# Antibody Fv substitutions against the HTH domain of *Burkholderia pseudomallei* glk

The target is the HTH rpiR-type domain of bifunctional protein glk from *Burkholderia pseudomallei*.

Target sequence: SAVFERIRQMRDALTPAERRVADLALNHPRSIINDPIVDIARKADVSQPTVIRFCRSLGCQGLSDFKLKLATGLTGT

Starting Fv, numbered sequentially along each chain: VH: QVQLVQSGAEVKKPGASVKVSCKASGYTFTDSMIHWVRQAPGQGLEWMGYILPKYGDAKYNEKFKGKATMTSDTSASTAYMELSSLRSDDTAVYYCARNEDELLAMAYWGQGTTVTVSS VL: DIVMTQSPSTLSASVGDRVTITCKASQSINDWLAWYQQKPGKAPKLLISDASTLQSGVPSRFSGSGSGTEFTLTISSLQPDDFATYFCQQNHDDLTTFGQGTKLEIK

All structures and outcomes here come from computational prediction, not from measurement.

## 1. VH E102Y

Target binding is examined for VH E102Y, in CDR-H3, and the prediction is a loss relative to the starting template. VH Glu102 hydrogen-bonds to the backbone of target Leu63 and Ser64 and to the Ser64 side chain. The mutant cannot be placed reliably, so its contacts offer no explanation.

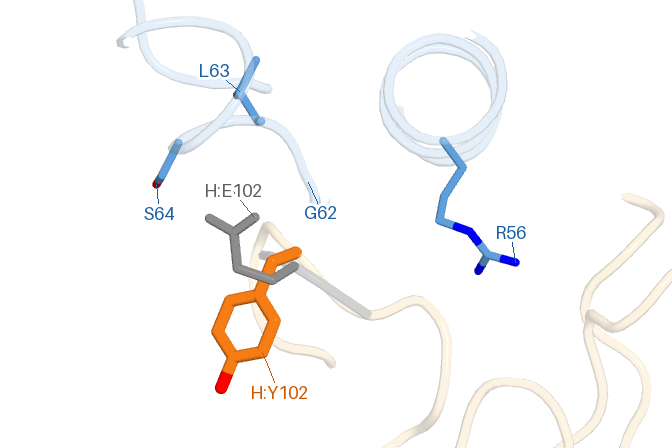
VH E102Y near target Arg56, Leu63 and Ser64, with the old side chain gray, the new one orange and target residues blue. These views use one predicted model apiece and draw its polar contacts as dashes; the text goes by what most predictions agree on, which may be fewer bonds.

## 2. VH Y50D, L52N and L104R

VH Y50D and L52N (CDR-H2) with L104R (CDR-H3) are predicted to reduce affinity compared with the template. VH Leu104 packs against target Pro49, Ile52 and Arg53, whereas arginine loses this packing and lies near target Arg56, which probably repels it. The two CDR-H2 positions make little contact before or after. The pose shifts, and no single substitution can be blamed.

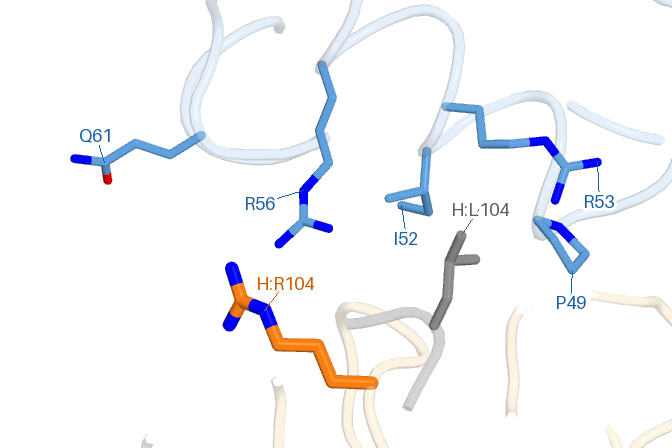
VH L104R with target Pro49, Ile52, Arg53 and Arg56.

## 3. VH S32Y and M33D, VL D94E

The mutant combining VH S32Y and M33D (CDR-H1) with VL D94E (CDR-L3) is predicted to bind more readily than the template, and replaces it. VH Asp33 exchanges methionine's packing on target Pro49 for packing on Gln48 and a hydrogen bond to its backbone. VH Tyr32 only grazes target Gln48.

The longer VL Glu94 gives up a salt bridge to target Arg53, keeps the hydrogen bond to Ser47, and adds bonds to the Ser47 backbone and Thr50. VH Asp31 and Tyr50 also gain hydrogen bonds nearby. This polar network plausibly explains the gain, although the individual contributions are not separated.

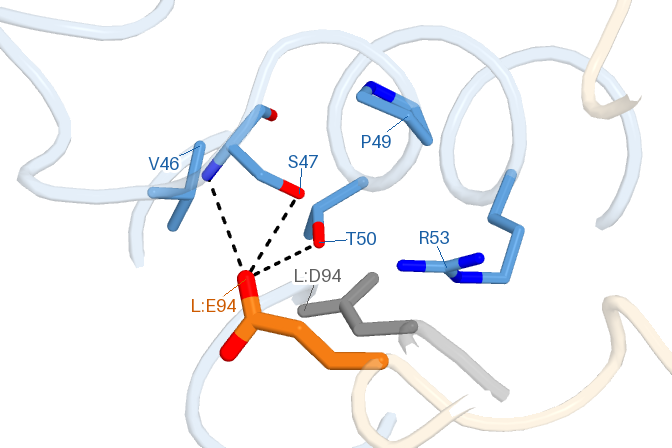
VL D94E with target Ser47, Thr50 and Arg53.

## 4. VH Y50N, K54Y and K59R

For the CDR-H2 substitutions VH Y50N, K54Y and K59R, computed binding shows a loss against the template. VH Asn50 loses tyrosine's packing and backbone hydrogen bond at target Ser47, and VH Tyr54 lacks lysine's salt bridge to target Asp39. VH Arg59 keeps the interactions with target Asp45, making the other two substitutions the likelier causes.

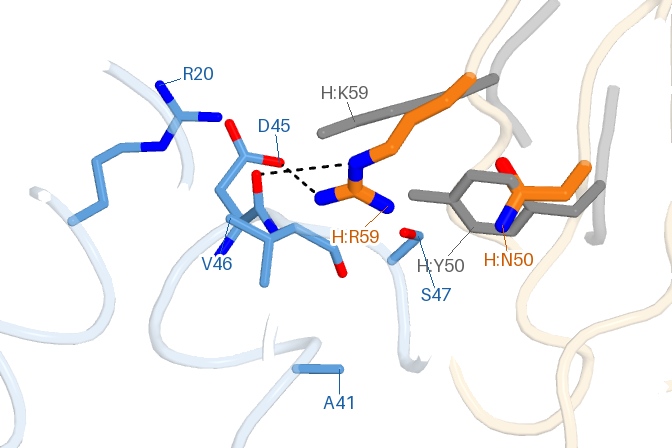
VH K59R and Y50N with target Arg20, Asp45, Val46 and Ser47.

## 5. VL H92R

VL H92R, in CDR-L3, is predicted to enhance affinity over the template and is carried forward. Histidine merely brushes target Arg53, while arginine forms a salt bridge with target Glu18. Its length and positive charge appear to bring another helix residue into the interface.

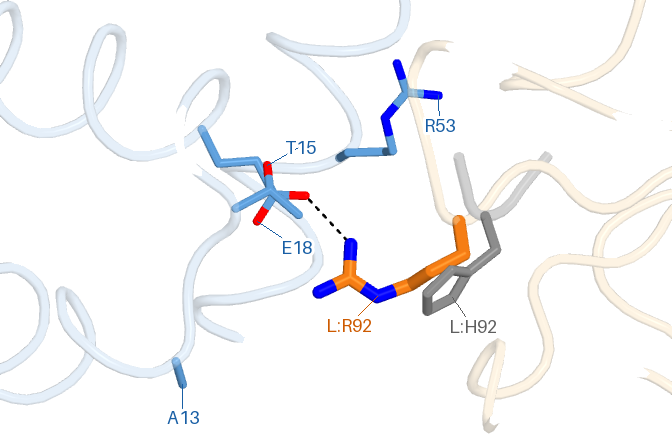
VL H92R with target Thr15, Glu18 and Arg53.

## 6. VL D50Q

The CDR-L2 mutant VL D50Q is expected to bind far less readily than the template. Aspartate forms a salt bridge with target Arg56, which neutral glutamine replaces with a hydrogen bond and packing. VL Asp31 picks up a salt bridge to that arginine, but VH Glu102 and Leu104 lose their contacts with it. A negative charge at this particular position seems important.

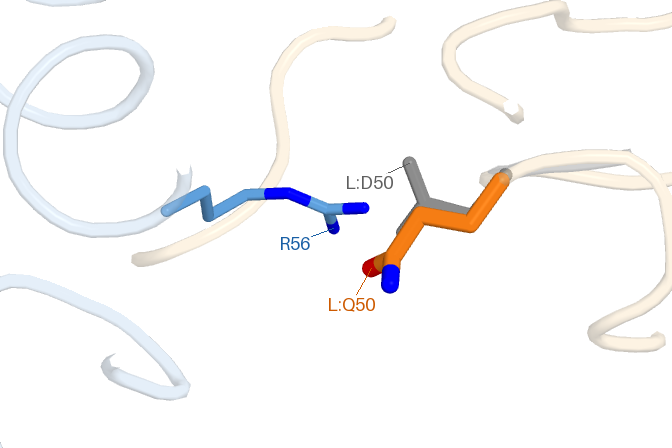
VL D50Q with target Arg56.

## 7. VL D50W, N91E and E94I

Binding is modelled for VL D50W (CDR-L2) with N91E and E94I (CDR-L3), and the result is a large loss relative to the template. The original residues engage target Arg56, Arg53 and the Ser47/Thr50 pair, respectively. No dependable pose emerges, so disruption of these polar contacts by the bulky or differently charged replacements is only a possible cause.

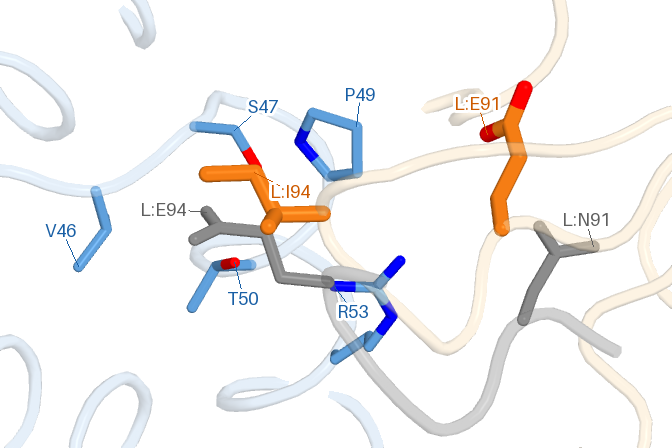
VL E94I and N91E with target Ser47, Thr50 and Arg53.

## 8. VH E102G

VH E102G, compared with the template, is predicted to lower affinity. Glycine only skims target Ile52 and Arg56, losing glutamate's packing and hydrogen bonds along Gly62 to Ser64 and its backbone bond to Arg56. The missing charge and a more flexible CDR-H3 may both contribute.

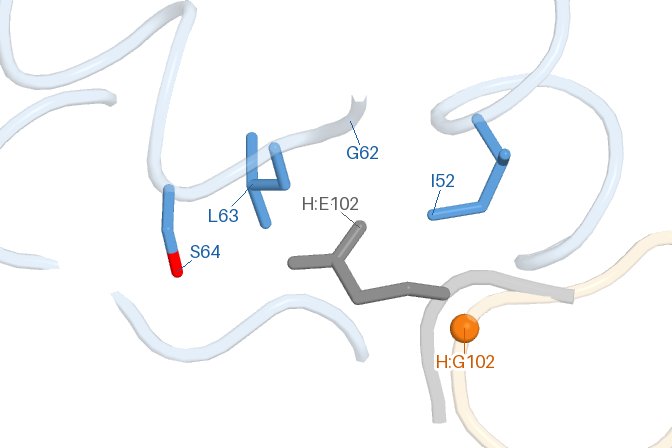
VH E102G with target Ile52, Gly62, Leu63 and Ser64.

## 9. VH Y55I

The CDR-H2 mutant VH Y55I is predicted to associate with the target less readily than the template. Isoleucine still rests against target Arg42 but has no hydroxyl to bond with Asp39. The salt bridge from VH Asp57 to target Arg42 also disappears, suggesting that tyrosine supports its neighbours' contacts too.

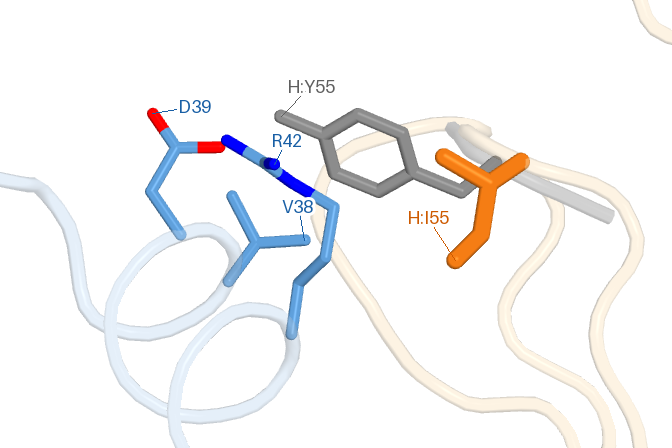
VH Y55I with target Val38, Asp39 and Arg42.

## 10. VH D33L

For VH D33L, in CDR-H1, the computed result is a large loss of binding relative to the template. Leucine packs against target Gln48 but cannot keep the hydrogen bond to its backbone. The pose shifts, and VH Asp31 and Tyr50 lose their bonds to target Gln48 and Ser47. Aspartate probably anchors the Fv at the start of this helix, where exposed backbone amides typically suit a carboxylate.

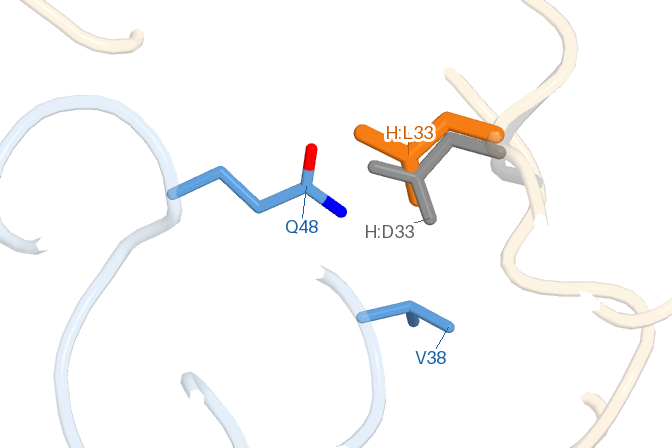
VH D33L with target Val38 and Gln48, with the old binder superposed on the new pose.

## 11. VH K54E and E102N, VL W32T

VH K54E and E102N with VL W32T are predicted to reduce affinity sharply compared with the template. Charge reversal at VH position 54 removes the contacts with target Val38 and Asp39. VH Asn102 bonds to the backbone of target Gln61 instead of Leu63 and Ser64. In CDR-L1, the small VL Thr32 loses tryptophan's packing against target Arg53 and Arg56. Any of these changes could contribute.

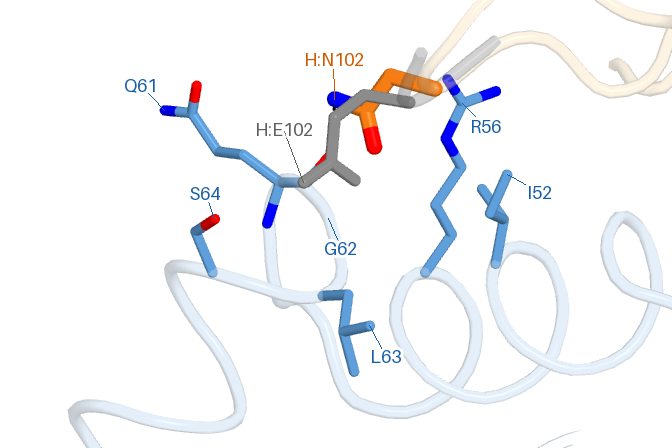
VH E102N with target Arg56, Gln61, Leu63 and Ser64.

## 12. VH Y55R

The VH Y55R mutant is expected to bind less readily than the template. Arginine gains a salt bridge to target Asp45 and hydrogen bonds to the Ala41 and Arg42 backbone, but drops the bond to Asp39. VH Asp57 and VL Arg92 lose their salt bridges, and VH Lys54 and Asp57 approach like charges on the target. These costs apparently outweigh the new contacts.

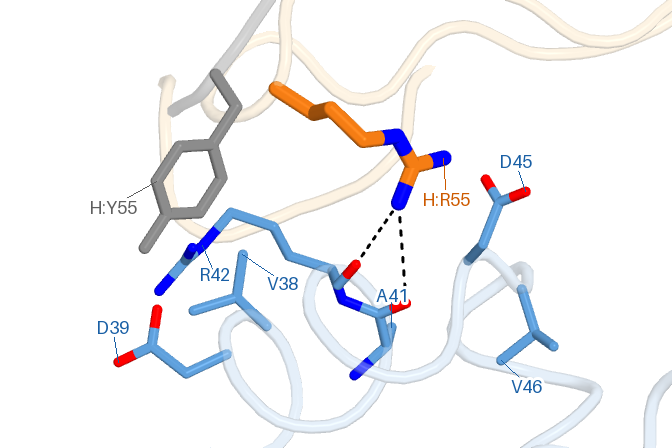
VH Y55R with target Asp39, Ala41, Arg42 and Asp45.

## 13. VL R92Y

Target binding is computed for VL R92Y, giving a loss relative to the template. Tyrosine makes only glancing contact with target Thr15, Glu18 and Arg53, and the Glu18 salt bridge is gone. The lost charge pair is a likely cause, though CDR-H3 also sheds contacts with target Arg56 and Leu63.

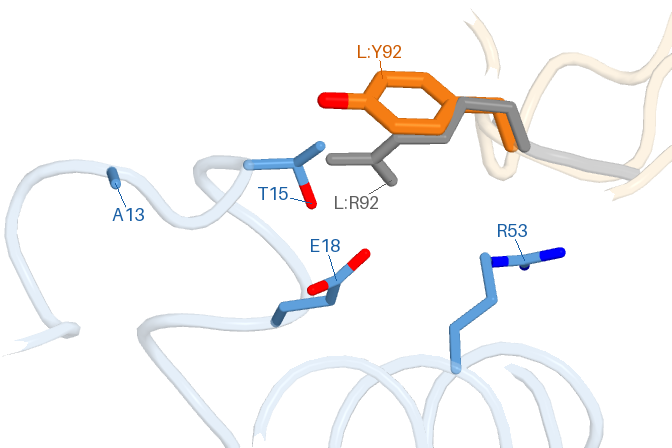
VL R92Y with target Thr15, Glu18 and Arg53.

## 14. VL D93E

VL D93E, in CDR-L3, is predicted to enhance affinity slightly, and the mutant becomes the template. Aspartate lightly touches target Thr15 and Arg53, and glutamate only Arg53, while VH Glu102 stops packing against target Leu63. The contacts do not explain this small gain.

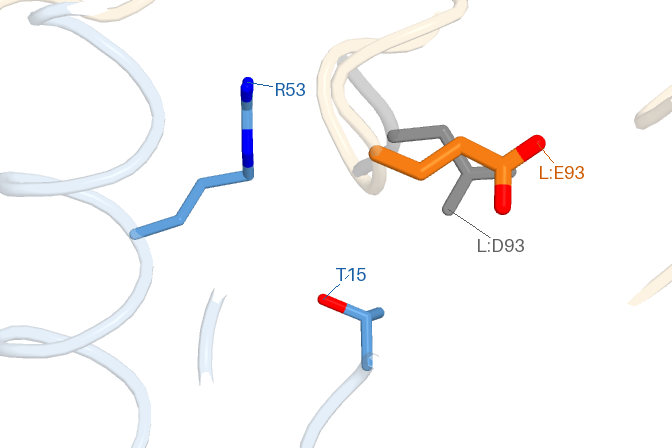
VL D93E with target Thr15 and Arg53.

## 15. VL R92W

The VL R92W mutant is modelled as associating less readily than the template. Like tyrosine, tryptophan sits loosely by target Thr15, Glu18 and Arg53 and cannot form the salt bridge. Together, the two aromatic mutants suggest that bulk is no substitute for positive charge here.

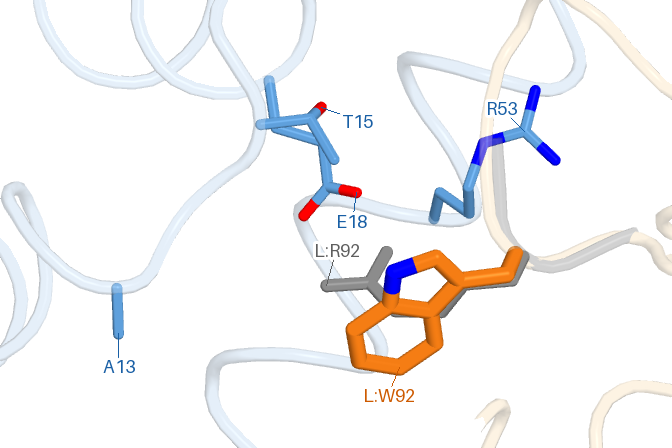
VL R92W with target Thr15, Glu18 and Arg53.

## 16. VH E102D

For VH E102D, predicted binding is on a par with the template, which is retained. The shorter aspartate keeps its backbone hydrogen bond to target Arg56 but loses the contacts from Gly62 to Ser64. Since tyrosine and glycine both fare worse, negative charge may matter more here than those particular bonds.

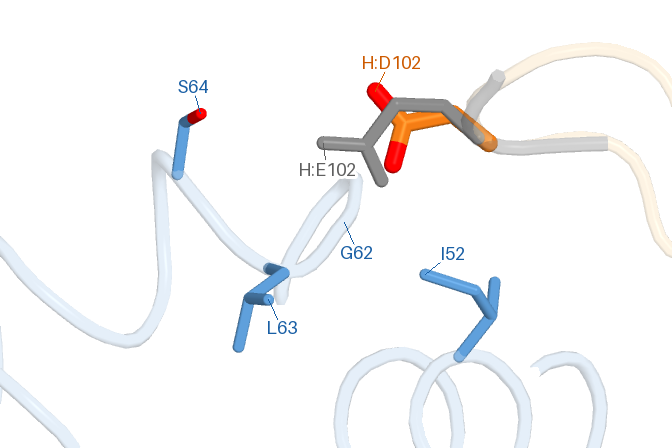
VH E102D with target Ile52, Gly62, Leu63 and Ser64.

## 17. VH Y32L

VH Y32L, in CDR-H1, is predicted to preserve affinity, and the template stays unchanged. Tyrosine grazes target Gln48, and leucine grazes Ile37 and Gln48. VH Asp33 gains hydrogen bonds while CDR-H2 loses some packing. The tolerance fits a peripheral position that does not need an aromatic ring.

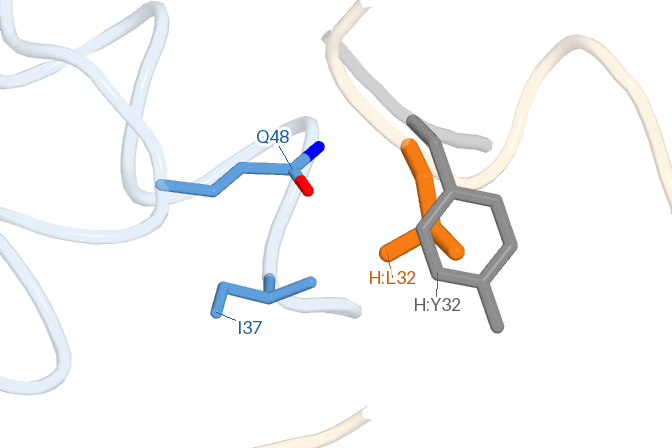
VH Y32L with target Ile37 and Gln48.

## Final design and target preferences

The best design carries VH S32Y and M33D with VL H92R, D93E and D94E. It is predicted to bind far better than the starting Fv, with moderate confidence in the modelled interface.

Final sequence: VH: QVQLVQSGAEVKKPGASVKVSCKASGYTFTDYDIHWVRQAPGQGLEWMGYILPKYGDAKYNEKFKGKATMTSDTSASTAYMELSSLRSDDTAVYYCARNEDELLAMAYWGQGTTVTVSS VL: DIVMTQSPSTLSASVGDRVTITCKASQSINDWLAWYQQKPGKAPKLLISDASTLQSGVPSRFSGSGSGTEFTLTISSLQPDDFATYFCQQNREELTTFGQGTKLEIK

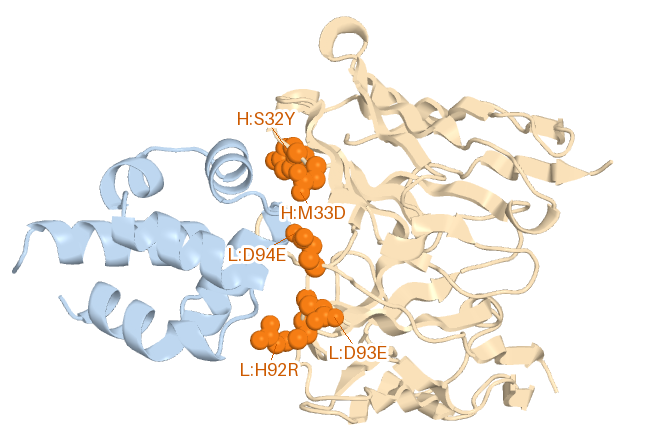
The final complex, with the target pale blue, the binder pale orange and side chains that differ from the start as orange spheres.

The predictions favor a binder that pairs with the target's charges and hydrogen-bonds to its Ser47 to Thr50 segment. Single substitutions most strongly support VH Asp33 at the target Gln48 backbone and VL Asp50 opposite target Arg56. They also favor VL Arg92 against target Glu18, VH Tyr55 beside target Asp39 and Arg42, and either acidic residue at VH position 102.

Combined mutants give less direct support to VL Glu94 and VH Tyr50 as partners for target Ser47, and to VH Lys54 opposite target Asp39. The same holds for the large hydrophobic VH Leu104 and VL Trp32, which pack against target Arg53 and Arg56.

The predictions disfavor neutralizing the key acids, replacing VL Arg92 with an aromatic residue and, more tentatively, placing like charges beside target Arg56 or Asp39. They also weigh against new local contacts that come at the cost of established ones elsewhere.